Client: The site on this NIPSNAP family protein from Microbacterium mixes positively charged arginines with hydrophobic side chains. How does a nanobody accommodate both?

The target is: MITVHLRYEIDPEQLDAFTEYGREWIRLVTKLGGTHHGYFLPSEGDSDEAFALFTFPSLAEYEAYRSASMVDPECLAAFELARRTRCIRRYERRFLTPLFS

The starting nanobody is: QVQLVESGGGLVQAGGSLRLSCAASGRTSSIDGMGWFRQAPGKEREFVAVVYWKGGITDYAHSVKGRFTISRDNAKNTVYLQMNSLKPEDTAVYYCAVGDDPTFAEEDTYWGQGTQVTVSS

Modelled complex:
């Protein structure tokens, strides 16, 4: 199993757009075979930092998910939302071994 | 690191056409999308067109849809922007963009140096 950790630097003026982006990806990762553990939005402290975590059975299945996302109309709409609103300034992606128990 | 080489800009009369090209080299194995943005004086850089590397799906800004066509040559890691029916409003510096994520987050995108397109009336 492999868990993908995303750290986002966001535009705080676009938090509503980023929240919608996150809601879509919770659903879309699940649609494309992953387990989404949620988006974690700014609450206290830094206002421009957010996180997301999701898990696939393997790196190969993660790569299949990435390829499918680039032809799926709902995924393309989510990418367009982020491009149009500029809610994401940058992000970092890490691949982790999950320890669930 | 990705290097981008743009070409094809210039001066053209309204109604005319230009073809821009952008070749990517260096670490190209993680490219998820290539595209074009433009910036007119005093305005923010705006999205023009993208081709997603896996599957080849294209998308366009509403203002250029039907007039501009993005295409790619996978063998050369090159994208082209065919710009037809050009209007004075299309005058801008056009930037090639490469992202390892289709969102083109500003700080994660490799930008070309830009090529000037000027459309005279």

Consultant: All structures and binding effects here come from computation, not measurement. Numbering runs sequentially along each chain, without an antibody scheme. Initially, binder Asp32 and Asp101 form salt bridges with target Arg66, while binder Asp59 pairs with target Arg83. The binder's third binding loop, CDR3, spans the target's helices and strands.

Client: After mutating binder Glu107 to Pro, how well does it bind?

Consultant: Probably less well. This CDR3 position loses its backbone hydrogen bond to target Arg89, and binder Asp108 loses its hold on target Arg90 and Tyr91. Proline, rigid and lacking a backbone NH, may pair poorly with that strand.

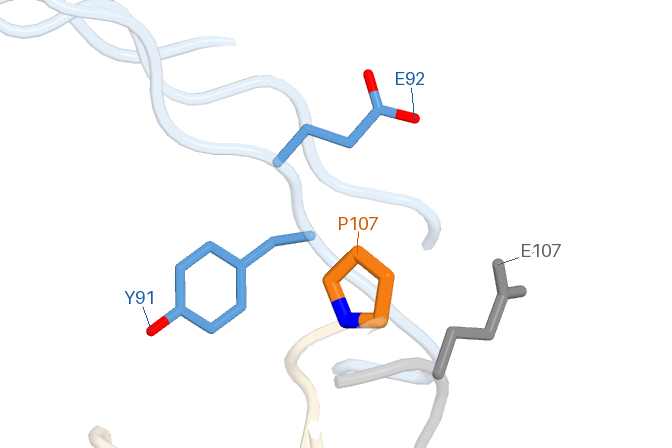
Glu107 to Pro near target Tyr91 and Glu92, with the old side chain gray, the new one orange and target residues blue. Throughout, dashed lines are the polar contacts of just the one model drawn; the text follows the consensus of the predictions, so the two can differ.

Client: Could Phe104 to Trp with Asp108 to Tyr weaken the interaction?

Consultant: Yes, it likely does. The binder sits differently: Trp104 adds target Phe79 to its contact with Arg83, while Tyr108 leaves target Arg90 and Tyr91 for Glu63 and Arg66. Either bulkier CDR3 residue might drive the shift.

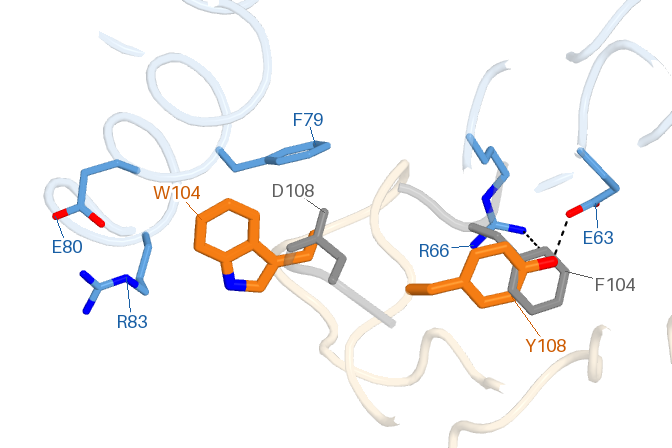
Phe104 to Trp and Asp108 to Tyr, overlaid near target Glu63, Arg66, Phe79 and Arg83.

Client: What do Lys54 to Arg and Asp101 to Leu do to affinity?

Consultant: They are predicted to reduce it sharply, leaving no reliable binding arrangement. Lys54 in CDR2 originally rests against target Met70, and binder Asp101 bonds to target Arg66 and Tyr91. Leucine cannot make those polar bonds, a plausible cause, though Arg54 may contribute.

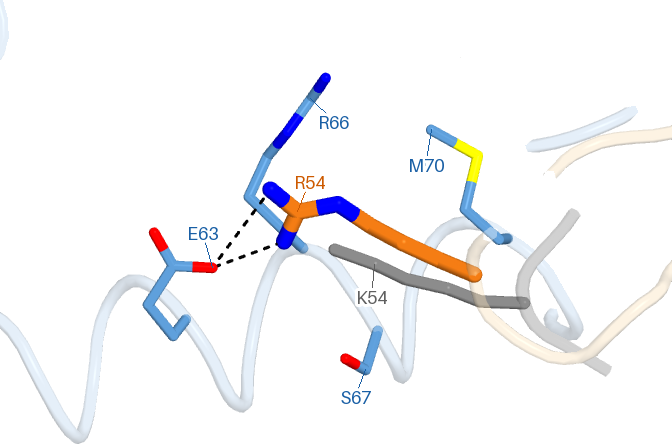
Lys54 to Arg near target Glu63, Arg66, Ser67 and Met70.

Client: How does binding fare after Asp100 to Glu and Pro102 to Thr?

Consultant: Probably worse. In CDR3, position 100 loses its hydrogen bond to target Tyr91, and Thr102 lacks proline's hydrophobic contacts with target Met70 and Phe79. Binder Asp101 also loses its salt bridge to target Arg66.

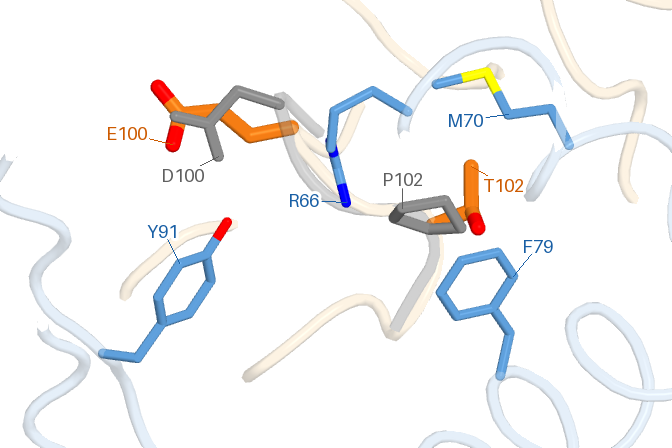
Asp100 to Glu and Pro102 to Thr near target Arg66, Met70, Phe79 and Tyr91.

Client: Could Asp101 to Glu with Glu106 to Trp loosen binding?

Consultant: Yes, that is likely. Yet binder Glu101 adds a salt bridge to target Arg93, and Trp106, replacing a barely engaged CDR3 residue, lies against target Arg86. These gains don't explain the decline.

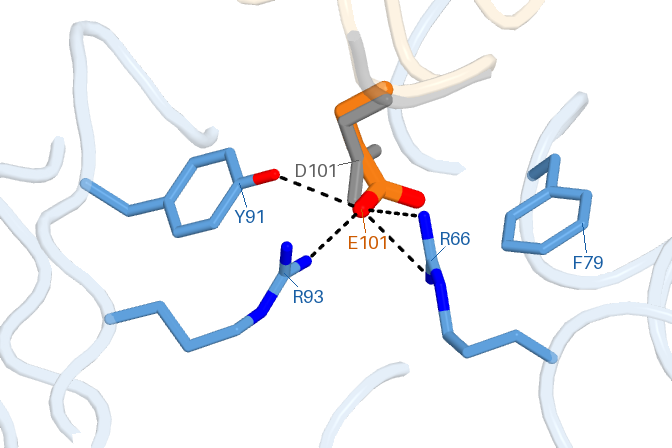
Asp101 to Glu near target Arg66, Phe79, Tyr91 and Arg93.

Client: What does Asp108 to Phe do to affinity?

Consultant: It should reduce it greatly. Aspartate contacts target Arg90 and hydrogen-bonds to the backbone of target Tyr91; with phenylalanine, the binder cannot be placed reliably. A nonpolar ring presumably suits this polar spot poorly.

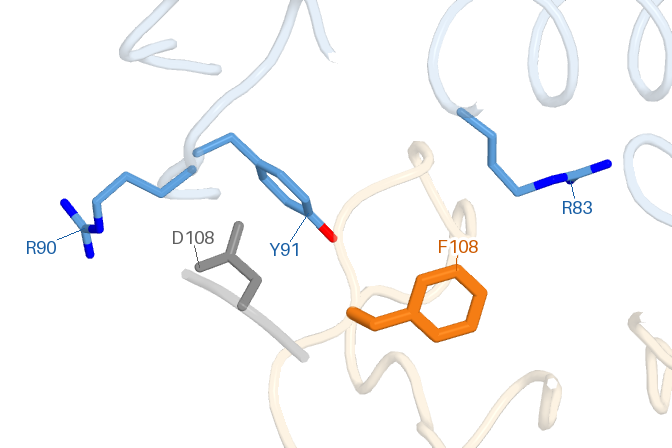
Asp108 to Phe, laid onto the earlier pose near target Arg83, Arg90 and Tyr91.

Client: With Tyr52 to Arg and Asp59 to Glu in CDR2, how well does it bind?

Consultant: Probably less well. Glu59 keeps the salt bridge to target Arg83, but Arg52 loses tyrosine's contact with target Leu76 and hydrogen bond to Arg83. CDR3 contacts also shift. A positive charge may be unwelcome between a leucine and an arginine.

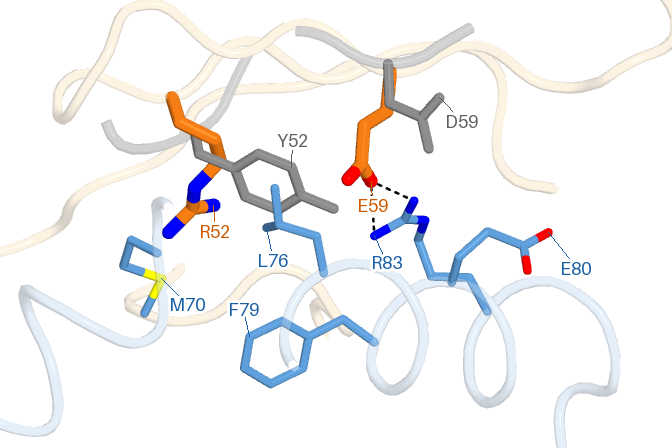
Tyr52 to Arg and Asp59 to Glu near target Met70, Leu76 and Arg83.

Client: Could Phe104 to Val weaken the interaction?

Consultant: Yes, likely by a lot, and no dependable complex emerges. The binder's phenylalanine lies against target Arg83, and valine may be too short to replace that contact.

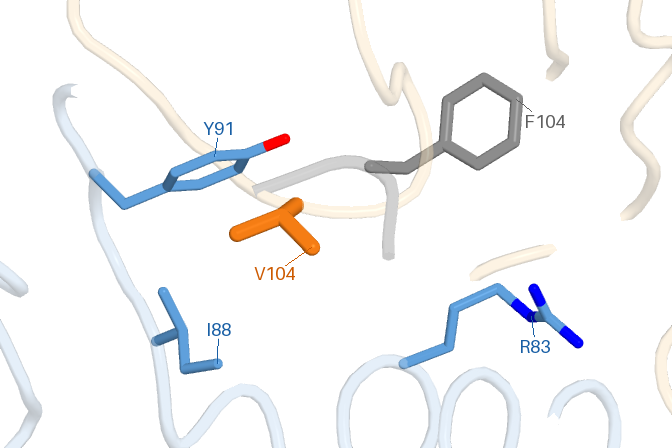
Phe104 to Val near target Arg83, Ile88 and Tyr91.

Client: What does Phe104 to Ile do to affinity?

Consultant: Predicted affinity falls steeply, again with no trustworthy placement. Isoleucine is larger than valine and still hydrophobic, so the spot beside target Arg83 may need phenylalanine's flat shape.

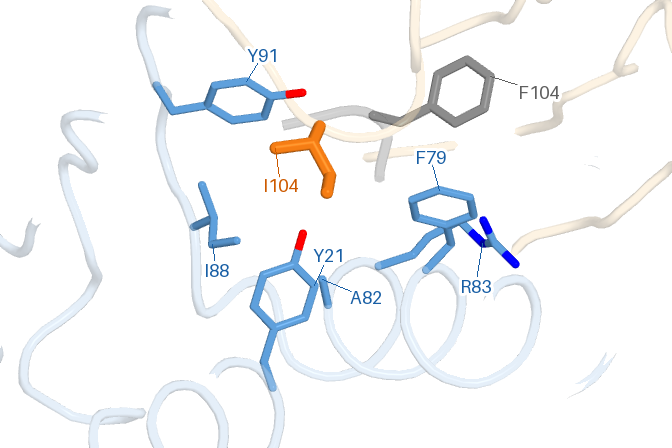
Phe104 to Ile near target Phe79, Arg83, Ile88 and Tyr91.

Client: After Lys54 to Thr and Glu107 to Asp, how well does it bind?

Consultant: Probably far less well, so the starting sequence remains the working design. The original residues contact target Met70 and the Arg89–Arg90 stretch, respectively. The variant's geometry is too uncertain to show which mutation matters.

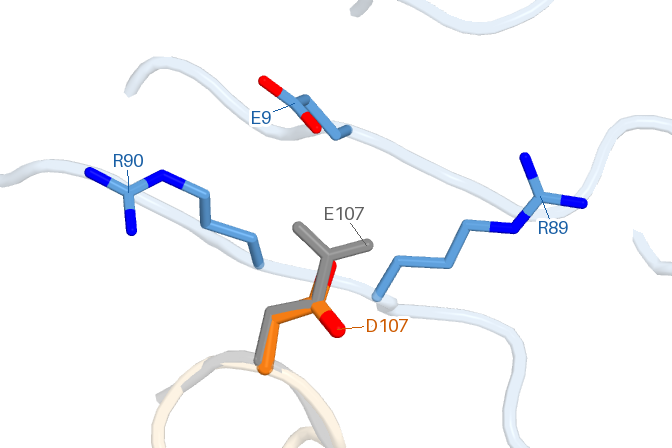
Glu107 to Asp near target Glu9, Arg89 and Arg90.

Client: Could Asp32 to Asn with Glu106 to Asp weaken binding?

Consultant: Unlikely; they should strengthen it, and both enter the working design. Asn32 in CDR1 gives up the salt bridge to target Arg66 but still touches Met70. Binder Asp106 now contacts target Tyr91 and pairs with Arg93. Binder Ala105 and Glu107 gain backbone hydrogen bonds with target Tyr91, as Glu107 leaves target Arg89 and the like-charged Glu9. The loop seems to fit the strand better, though neither mutation can be credited alone.

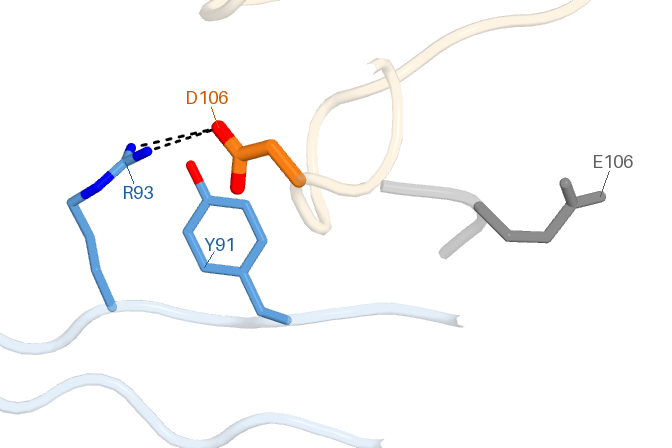
Glu106 to Asp, overlaid near target Tyr91 and Arg93.

Client: What do Asp100 to Trp and Phe104 to Trp do to affinity?

Consultant: They likely reduce it severely, with no credible bound structure. In the working design, Asp100 forms salt bridges with target Arg66 and Arg93. Tryptophan removes that charge, and two large rings may crowd the interface.

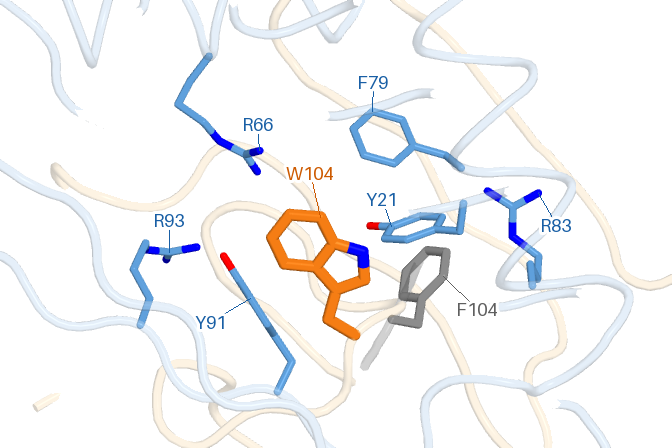
Phe104 to Trp near target Tyr21, Phe79, Arg83 and Tyr91.

Client: How well does it bind with just Phe104 to Tyr?

Consultant: Probably far less well, and its placement becomes uncertain. Only a hydroxyl is added to the ring beside target Arg83, suggesting little tolerance there for extra length or polarity.

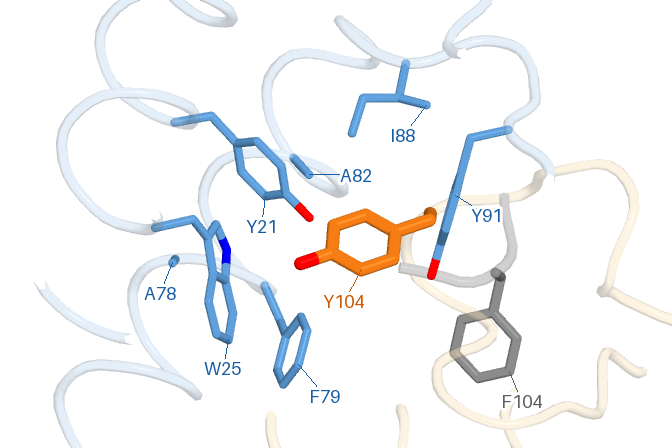
Phe104 to Tyr, laid onto the earlier pose near target Tyr21, Trp25, Phe79 and Ile88.

Client: Could Val50 to Ser with Asp101 to Glu weaken the interaction?

Consultant: Yes, it likely does. Glu101 keeps the bonds to target Arg66, Tyr91 and Arg93. In CDR2, however, position 50 loses its glancing contact with target Arg83, and Tyr52 disengages from target Leu76 and Arg83. Valine may support that loop, but Glu101 now appears in two variants predicted to be weaker.

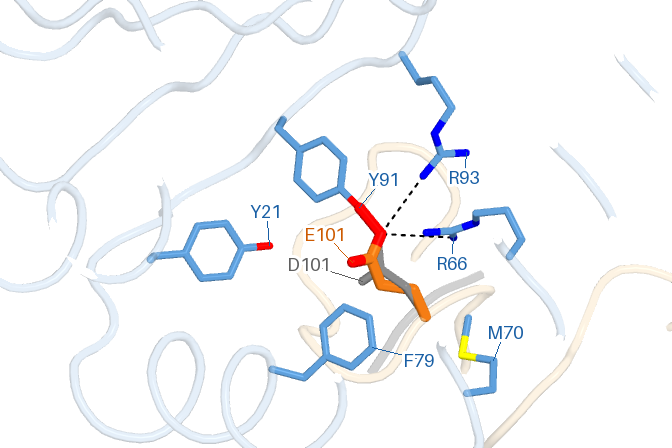
Asp101 to Glu near target Arg66, Met70, Tyr91 and Arg93.

Client: What does Gly55 to Ser do to affinity?

Consultant: It is predicted to raise it greatly, and joins the working design. Glycine makes no steady target contact, and serine only grazes target Met70 and Val71. Binder Lys54 and Asp101 even lose contacts with target Ser67 and Arg93, respectively. The contacts don't explain the gain; serine might make CDR2 less flexible.

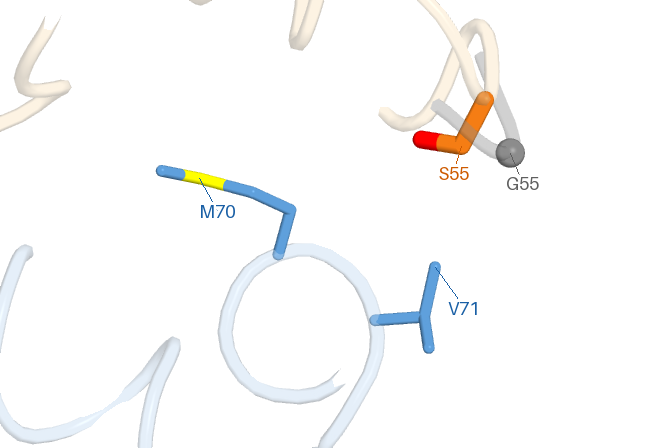
Gly55 to Ser near target Met70 and Val71.

Client: After Gly33 to Ala and Asp100 to Glu, how well does it bind?

Consultant: Probably better, and both are carried forward. Position 33 in CDR1 makes no lasting target contact either way. Glu100 keeps the salt bridges to target Arg66 and Arg93 but drops a backbone hydrogen bond to Arg66, while binder Glu107 gains a hydrogen bond to Arg93's backbone. The benefit may be indirect, and could come from either mutation.

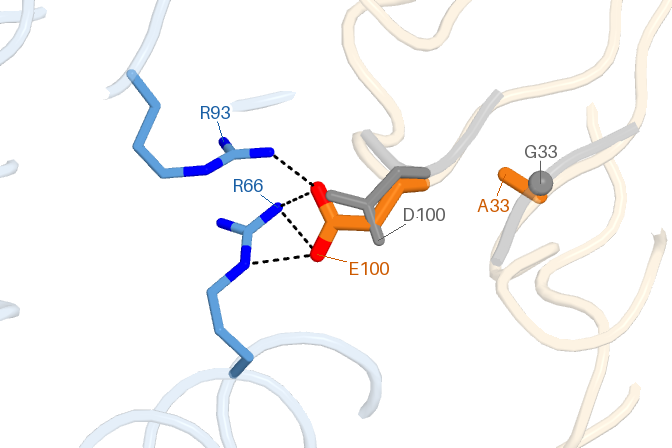
Gly33 to Ala and Asp100 to Glu with target Arg66 and Arg93.

Client: Could Pro102 to Met with Glu107 to His weaken binding?

Consultant: Yes, likely by a wide margin. Met102 keeps target Phe79 but loses Met70. His107 keeps the backbone pairing with target Tyr91 but loses the hydrogen bond to Arg93. Removing a like charge beside target Glu92 apparently cannot compensate.

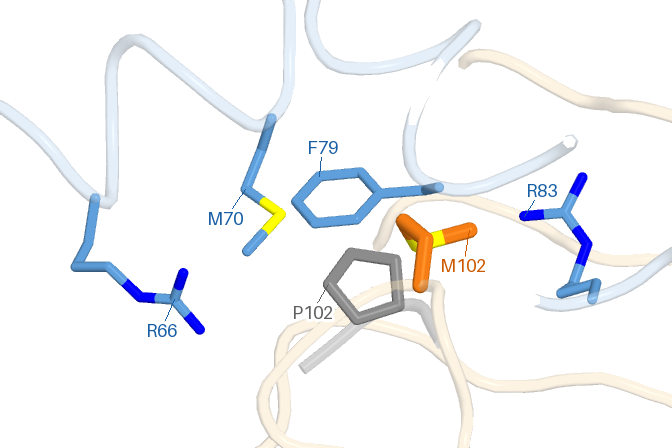
Pro102 to Met near target Arg66, Met70, Phe79 and Arg83.

Client: Which design comes out best overall?

Consultant: The one combining Asp32 to Asn, Gly33 to Ala, Gly55 to Ser, Asp100 to Glu and Glu106 to Asp. Its interface is confidently modelled, and it is expected to bind far better than the start.

Its sequence is: QVQLVESGGGLVQAGGSLRLSCAASGRTSSINAMGWFRQAPGKEREFVAVVYWKSGITDYAHSVKGRFTISRDNAKNTVYLQMNSLKPEDTAVYYCAVGEDPTFADEDTYWGQGTQVTVSS

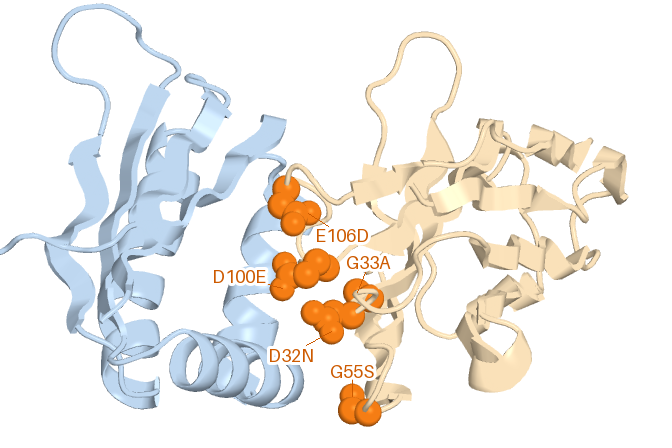
The final complex, with the target pale blue, the binder pale orange and side chains that differ from the start as orange spheres.

Client: So what does this target want from a binder?

Consultant: The predictions favor acidic side chains facing its arginines: binder Glu100 and Asp101 at target Arg66; Glu100, Asp106 and Asp108 at target Arg93; Asp59 at target Arg83; and framework Glu44 at target Arg86.

They also favor hydrophobic cover from binder Tyr52, Ile57 and Pro102 over target Met70, Val71, Leu76 and Phe79, with binder Phe47 and Phe104 against target Arg83. Binder Ala105 and Glu107 pair their backbones with target Tyr91. Serine at binder position 55 is the only mutation with a predicted benefit in isolation.

They argue against valine, isoleucine or tyrosine at binder position 104, proline at 107 and phenylalanine at 108. Replacing binder Tyr52, Asp101 or Pro102, or putting tryptophan at 104, also looks unfavorable, though that evidence comes only from paired mutations.